Interviewer: How can a small helical binder cover a surface that mixes oily and aromatic side chains with charged ones? That is the problem posed by this site on Partner of sld5, from Anaeramoeba ignava.

The target sequence is: MNTEIGVELLKELQRTTEQLPKYDQSLVQKVIEETNRKQEQLHEMVKQKKYEDTISKTKLHILNYMIERNEQILTSYHLERGKKLIEMRWDFGSVIPNQIRENITQNEESFHHEYCQILEDYMNSLDLDLTQDHQPPSNDLYIEVRVLKDYGQIFIDGGQSIVELKKNSRLFLRRVDAENLIREGVLEHIISN

The starting minibinder is: SDRRALVELLLTAYAFLEISERSDSPEAREAAESKFRAMERRVGDNPRAQRVLRRFRRRFDAR

The two are predicted to dock like this:
Amino acid sequence: MNTEIGVELLKELQRTTEQLPKYDQSLVQKVIEETNRKQEQLHEMVKQKKYEDTISKTKLHILNYMIERNEQILTSYHLERGKKLIEMRWDFGSVIPNQIRENITQNEESFHHEYCQILEDYMNSLDLDLTQDHQPPSNDLYIEVRVLKDYGQIFIDGGQSIVELKKNSRLFLRRVDAENLIREGVLEHIISN
Amino acid sequence: SDRRALVELLLTAYAFLEISERSDSPEAREAAESKFRAMERRVGDNPRAQRVLRRFRRRFDAR
Repeated sequence: MNTEIGVELLKELQRTTEQLPKYDQSLVQKVIEETNRKQEQLHEMVKQKKYEDTISKTKLHILNYMIERNEQILTSYHLERGKKLIEMRWDFGSVIPNQIRENITQNEESFHHEYCQILEDYMNSLDLDLTQDHQPPSNDLYIEVRVLKDYGQIFIDGGQSIVELKKNSRLFLRRVDAENLIREGVLEHIISN
Repeated sequence: SDRRALVELLLTAYAFLEISERSDSPEAREAAESKFRAMERRVGDNPRAQRVLRRFRRRFDAR
């Protein structure tokens, strides 16, 4: 199932706590290919002018929802890996251990190098943190939520996207799109620990 | 803070570069181009943020 593959990708990364796992190019590629296939389906429906009746509008909405969910999963996967690379600077300093170097991409090595440079510049600027923040910055742009009540369709990303909130479904939403609904008791933040 | 914003920019640039390198579709490439342009607007005149983003932009453009 498409949702299970993407969730498996994220859960595998989150379960690994001691060492950054090898970049999972196979699963990433599968999610990208699925996304491309659904974009082709959406394009074909538009080309055939299947967008005016209620059934076709619903199919277009579902396709768009699946595309957006996969894009959110891909983004979250890479942001979580970046977070682990940030943590490596605090655990091992600016030198990447050889065992971990086999697990990362060239872009990830570049990212880690640039992060180390930012941190060094911060320390050299004499902008000392009086309360000292020893933790990497938060990278939680997307959170997984469970829908507690049937709420209908909502607009996210400034009205550019539509998602349907059906009771007991699980979604990845940007925190800014979810936080008011969490406060209202419509959504519950799922914390993977 | 400016440090936090710079790290968020770096993470975002890395993520979209990785995703775009693995997609062959013209639609995916155009979406990634749109994200890079949005990041460039967000950076404004900050010279360090521009330098970081330009490094990742060059890799994206080379594809």

Designer: It has to bury the oily parts while giving polar groups suitable partners. All structures and binding changes here are computed, with no measurement to confirm them.

Interviewer: The first variant makes the binder edits Tyr14Leu, Ser25Thr, Ala28Arg and Phe56Tyr. Tyr14 lies against target His78, Asn107 and Phe111 and hydrogen-bonds to Glu108. Ser25 and Phe56 graze the target, while Ala28 stands clear.

Designer: Predicted affinity increases, making this the parent, the design that further edits build on. Leu14 keeps Phe111 but loses His78 and the hydrogen bond. Arg28 bonds to target Asn36 and forms a salt bridge with Glu71, a plausible gain, though no edit is isolated.

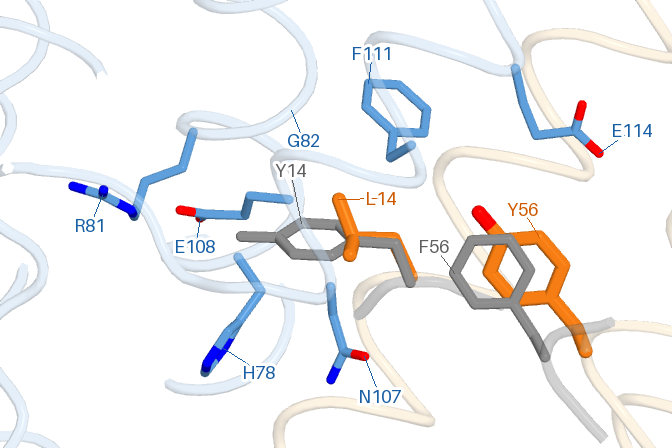
Tyr14Leu and Phe56Tyr near target His78, Glu108, Phe111 and Glu114, with old side chains gray, new ones orange and target residues blue. Dashes in these pictures mark polar contacts in a single prediction; some don't hold up in repeat predictions, and the text doesn't count them.

Interviewer: What about Ala31Arg alone? Ala31, on the binder's second helix, makes no lasting contact.

Designer: Computed binding goes up, and the edit is kept. Arg31 bridges target Glu68 and Glu71, so its long, positive side chain probably reaches acids that alanine cannot.

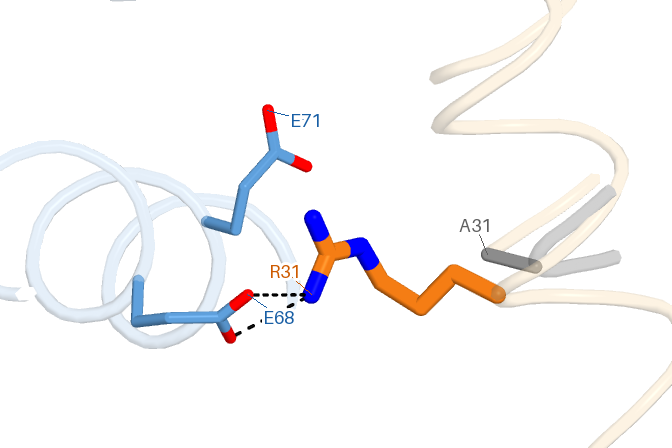
Ala31Arg with target Glu68 and Glu71.

Interviewer: And Leu11Met? On the first helix, Leu11 rests against target Gly82, Lys83, Ile86 and Phe111.

Designer: Predicted binding is essentially unchanged, so leucine stays. Methionine keeps those neighbours and adds Leu79; either hydrophobic chain seems to fit.

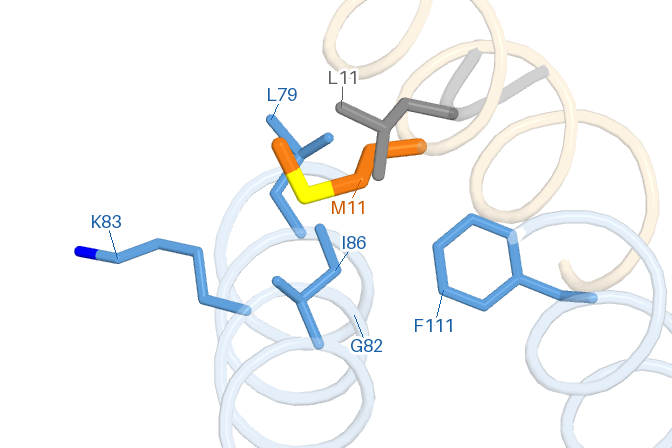
Leu11Met with target Leu79, Gly82, Lys83, Ile86 and Phe111.

Interviewer: Next come Leu6Trp, Leu14Ser, Glu27Tyr and Arg31Tyr. Leu6 touches target Ile118, Leu14 meets Asn107, Glu108 and Phe111, Glu27 meets Gln39 and His43, and Arg31 pairs with Glu68 and Glu71.

Designer: Predicted affinity decreases sharply, and the parent stands. Ser14 retains only Phe111, and Tyr31 cannot form salt bridges. Those losses probably outweigh Tyr27's new hydrogen bond to target Glu71.

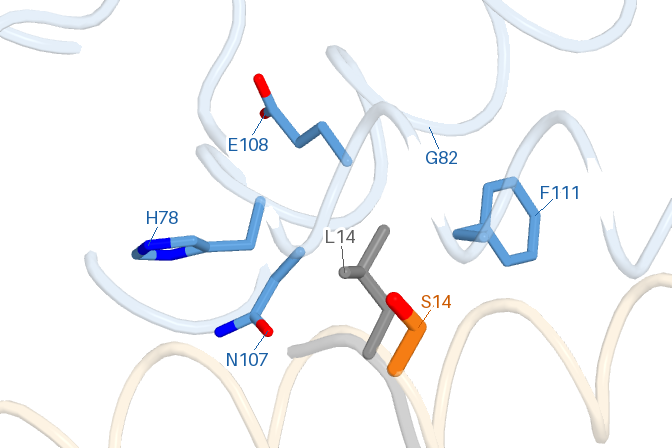
Leu14Ser with target Asn107, Glu108 and Phe111.

Interviewer: How about Leu10Trp, Leu14Lys, Glu18Ser and Arg59Glu? Both leucines touch target Phe111, Leu10 also reaching Glu114, Tyr115 and Ile118. Glu18 and Arg59 hydrogen-bond to Asn107.

Designer: The set is predicted to weaken binding greatly and is dropped. No reliable placement emerges, so contacts cannot explain it. Bulk and charge beside Phe111 are possible causes.

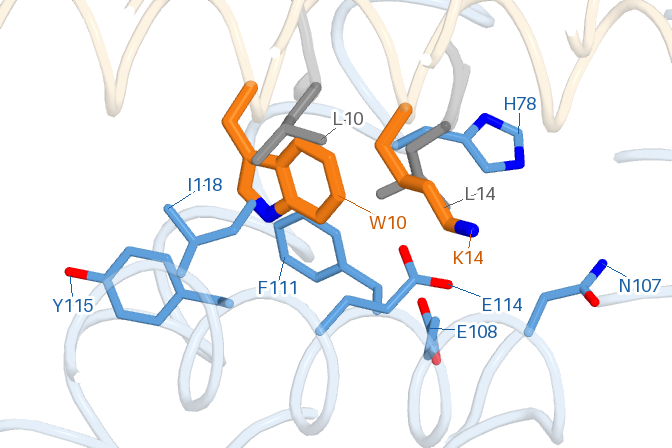
Leu10Trp and Leu14Lys near target Phe111, Tyr115 and Ile118.

Interviewer: Take Val7Phe with the reversions Leu14Tyr, Arg28Ala and Tyr56Phe. Val7 touches target Tyr115 and Leu14 Phe111, while Arg28 bonds to Asn36 and Glu71, and Tyr56 to Glu114.

Designer: Computed binding goes down, so none is kept. Phe7 gains target Ile118 and Leu119, and Tyr14 bonds to Glu114, but the polar links at 28 and 56 vanish, which may cost more.

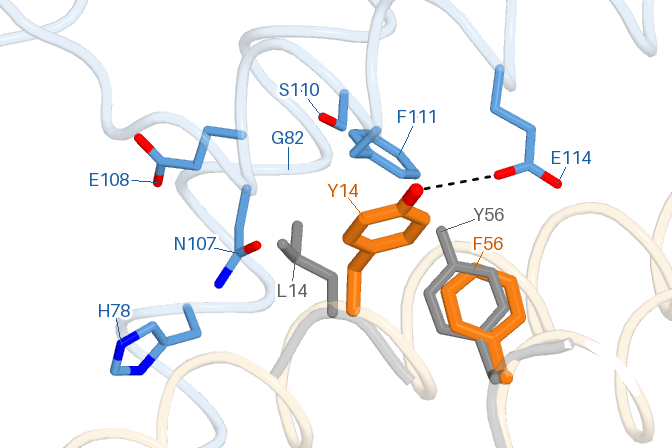
Leu14Tyr and Tyr56Phe near target Asn107, Phe111 and Glu114.

Interviewer: And Leu17Pro, Arg31Lys and Arg55His? Leu17 brushes target Asn107, Arg31 pairs with Glu68 and Glu71, and Arg55 with Glu114.

Designer: Predicted binding is severely reduced, and the parent remains. The complex is too uncertain to interpret. Proline may disrupt the first helix, so this says little about lysine at 31.

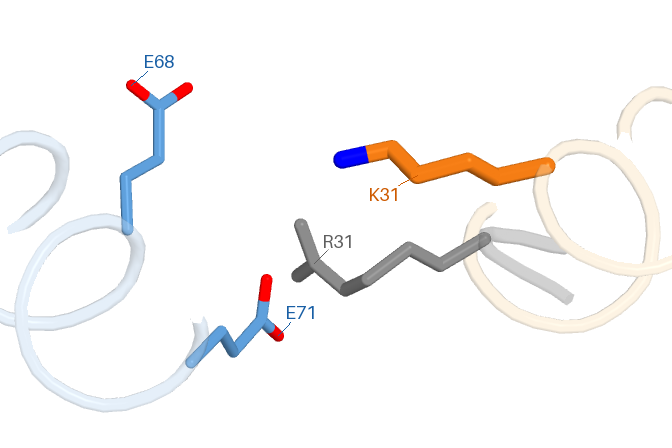
Arg31Lys with target Glu68 and Glu71.

Interviewer: Consider Arg3Leu, Leu10Ala, Glu21Gln and Lys35Arg. Arg3 leans on target Tyr122, Leu10 spans Phe111, Glu114, Tyr115 and Ile118, Glu21 bonds to Asn107, and Lys35 has no regular partner.

Designer: Together they are predicted to strengthen binding and become the parent. Leu3 and Gln21 keep the old partners, while Ala10 touches only Phe111. Arg35 adds a salt bridge to target Glu71, which may help, but the credit cannot be divided.

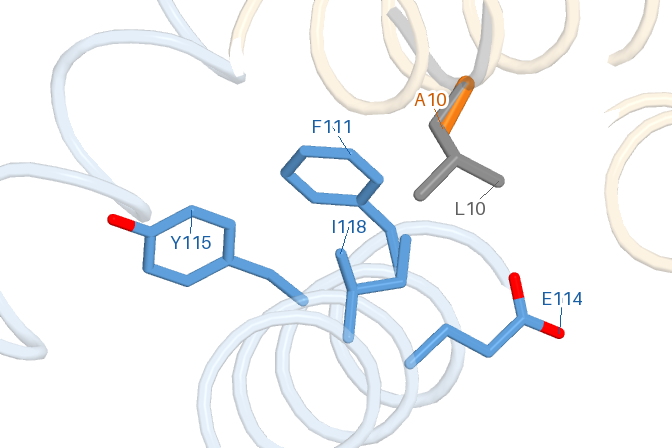
Leu10Ala with target Phe111, Glu114, Tyr115 and Ile118.

Interviewer: What of Thr12Lys, Ser20Ala and Leu53Val? Thr12 skims target Leu79, and the others sit off the interface.

Designer: Predicted affinity holds about level, and the parent stays. The replacements engage the target just as little, which likely explains it.

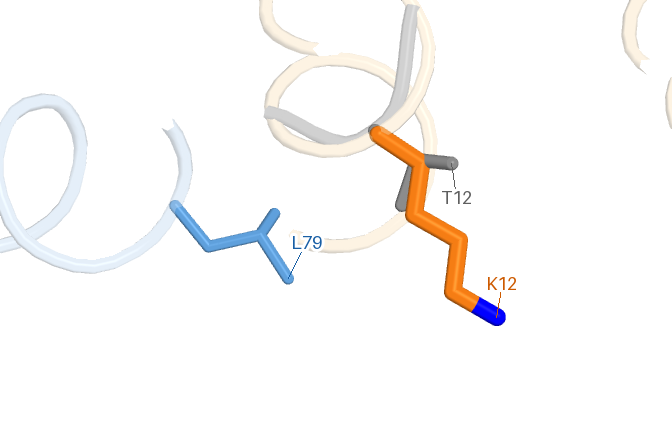
Thr12Lys beside target Leu79.

Interviewer: Now Leu6Asp, Glu18Leu, Arg22Thr and Glu27Ser. Leu6 touches target Ile118, Glu18 bonds to Thr105 and Asn107, Arg22 to Tyr23, Gln25 and Gln29, and Glu27 meets Gln39.

Designer: Computed binding goes down steeply, and they are discarded. Without a trustworthy bound structure, I can only suspect lost hydrogen bonds or a charge beside oily Ile118.

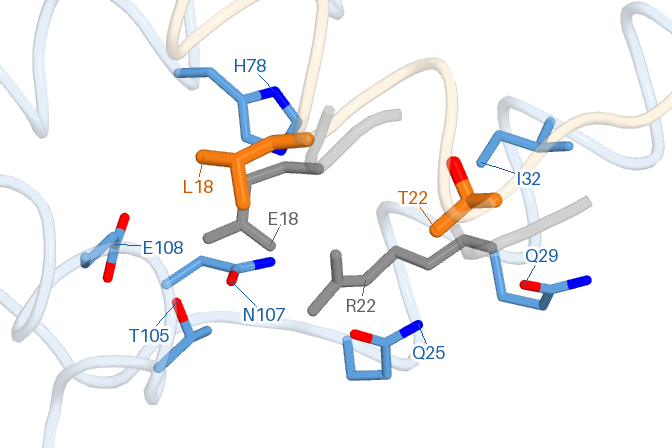
Glu18Leu and Arg22Thr near target Gln25, Gln29, Thr105 and Asn107.

Interviewer: And Val7Ile, Arg31Phe, Val52Leu and Tyr56Leu? Val7 touches target Ile86 and Tyr115, Arg31 holds Glu68 and Glu71, Val52 grazes Ile118, and Tyr56 bonds to Glu114.

Designer: Predicted binding is much reduced, leaving the parent in place. Leu52 settles against Ile118, but Phe31 and Leu56 disengage, and binder Arg35 loses its salt bridge. Nonpolar side chains seem poor partners for these target glutamates.

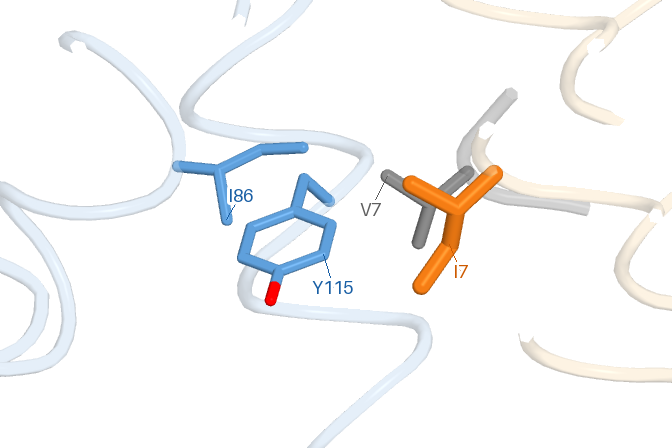
Val7Ile with target Ile86 and Tyr115.

Interviewer: What happens with Val7Glu, Thr12Lys and Arg42Glu? Val7 sits against target Ile86 and Tyr115, Thr12 skims Leu79, and Arg42 has no lasting contact.

Designer: Predicted binding is improved, and all three carry forward. Glu7 keeps both neighbours and hydrogen-bonds to Tyr115, presumably through the ring's hydroxyl. Lys12 and Glu42 gain no partners, so Glu7 is the likeliest contributor, though it is not tested alone.

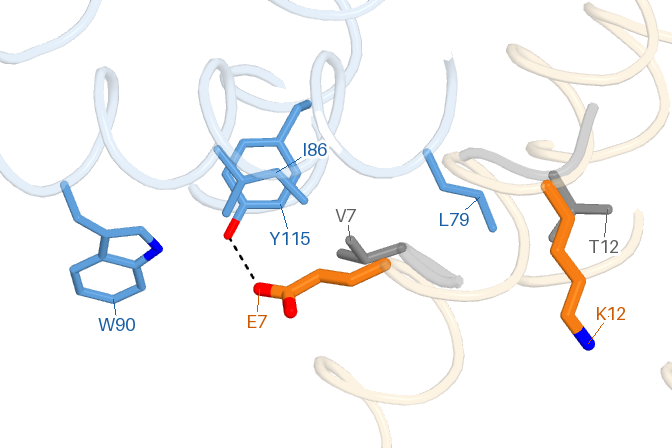
Val7Glu and Thr12Lys near target Leu79, Ile86, Trp90 and Tyr115.

Interviewer: Then Leu11Trp, Leu14Arg, Ser23Thr and Glu27Ser? Both leucines flank target Phe111, Ser23 bonds to Asn36, and Glu27 touches Gln39.

Designer: A large decrease in affinity is predicted, so the parent is retained. Trp11 adds target Leu79, but Arg14 keeps only Phe111, Thr23 loses the Asn36 bond, and binder Glu18 leaves Thr105. The larger side chains may displace the helix.

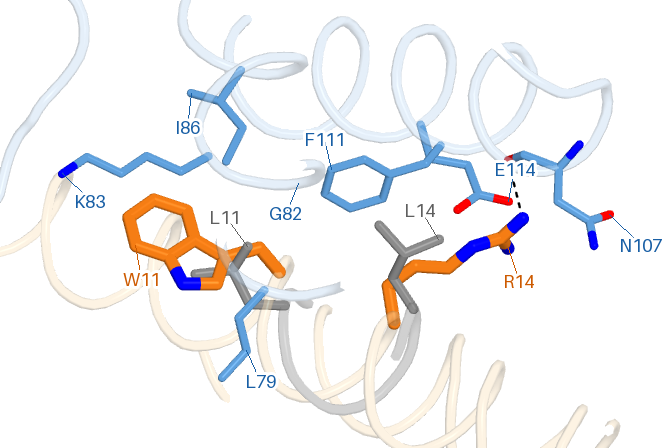
Leu11Trp and Leu14Arg near target Leu79, Ile86, Asn107 and Phe111.

Interviewer: How do Ala15Glu, Leu17Ala, Arg22Glu and Arg28Gln fare? Ala15 touches target His78 and Leu79, and Leu17 touches Asn107. Arg22 bonds to Tyr23, Gln25 and Gln29, and Arg28 to Asn36 and Glu71.

Designer: They are predicted to weaken binding substantially and are set aside. Glu15 bonds to target Thr75, but Glu22 loses Tyr23 and Gln29, and Gln28 loses Glu71. Removing positive charge near an acidic patch probably contributes.

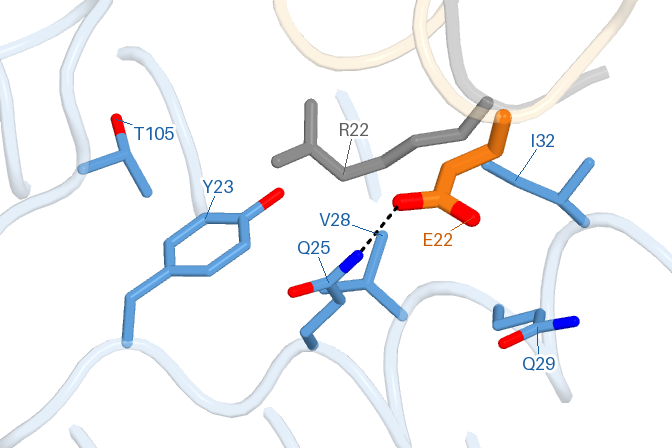
Arg22Glu with target Tyr23, Gln25, Gln29 and Ile32.

Interviewer: And Glu18Ser by itself? Glu18 touches target His78 and bonds to Thr105 and Asn107, close to the like charge of Glu108.

Designer: Computed binding scarcely moves, and Glu18 stays. Serine keeps His78 and Asn107 but loses Thr105; relief from charge repulsion may offset that.

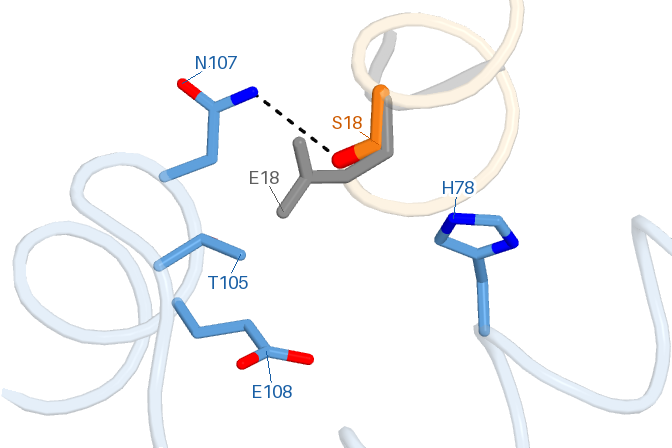
Glu18Ser with target His78, Thr105, Asn107 and Glu108.

Interviewer: What about Ala10Arg, Lys12Met, Arg22Gln and Arg55His? Ala10 touches target Phe111, Lys12 grazes Leu79, Arg22 bonds to Tyr23, Gln25 and Gln29, and Arg55 pairs with Glu114.

Designer: Predicted affinity decreases, and the parent stays. Gln22 preserves its hydrogen-bond partners and Met12 contacts Leu79, but His55 trades the salt bridge for a hydrogen bond. Arg10 reaches target Ile118 and may crowd binder Glu7, which loses Tyr115.

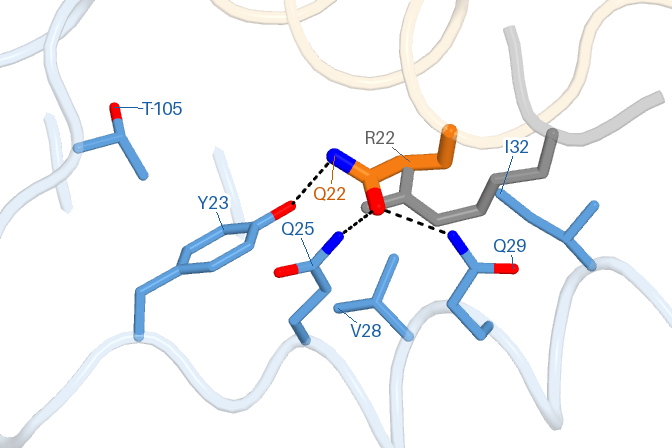
Arg22Gln with target Tyr23, Gln25, Val28, Gln29 and Ile32.

Interviewer: Which design is best overall?

Designer: The parent made by adding Val7Glu, Thr12Lys and Arg42Glu. Its modelled interface is confident, and its predicted binding is far stronger than the starting design's.

Its sequence is: SDLRALEELALKALAFLEISQRSDTPERRERAESRFRAMEREVGDNPRAQRVLRRYRRRFDAR

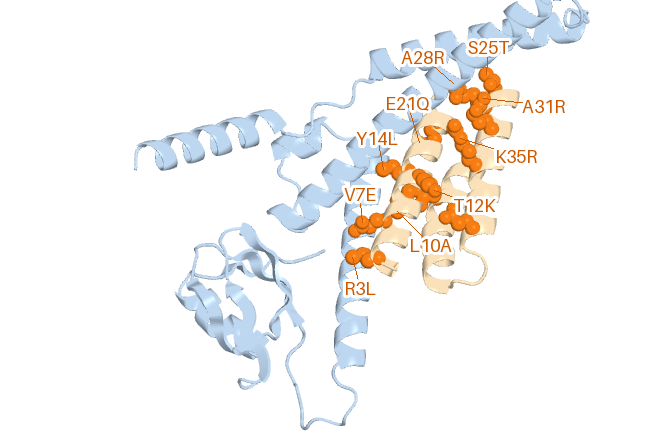
The final complex, with the target pale blue, the binder pale orange and side chains that differ from the start as orange spheres.

Interviewer: So what does this target want from a binder?

Designer: The predictions favor a first helix with moderate hydrophobic side chains around target Phe111: leucine or methionine at 11, leucine at 14, and as little as alanine at 10. At the edges, they favor binder Glu7 bonding to target Tyr115 and Arg22 reaching Tyr23, Gln25 and Gln29. Position 18 accepts glutamate or serine, both bonding to target Asn107.

They also favor arginines at binder positions 28, 31 and 35 facing the acidic patch of Glu68 and Glu71, with Arg55, Tyr56 and Arg59 around target Glu114. Arg31 is the only gain shown by a single edit.

The cautions come from combined edits and are less certain: avoid aromatic residues at 31, serine or positive charge at 14, tryptophan at 10 or 11, proline within the first helix, and giving up salt bridges to the target's glutamates.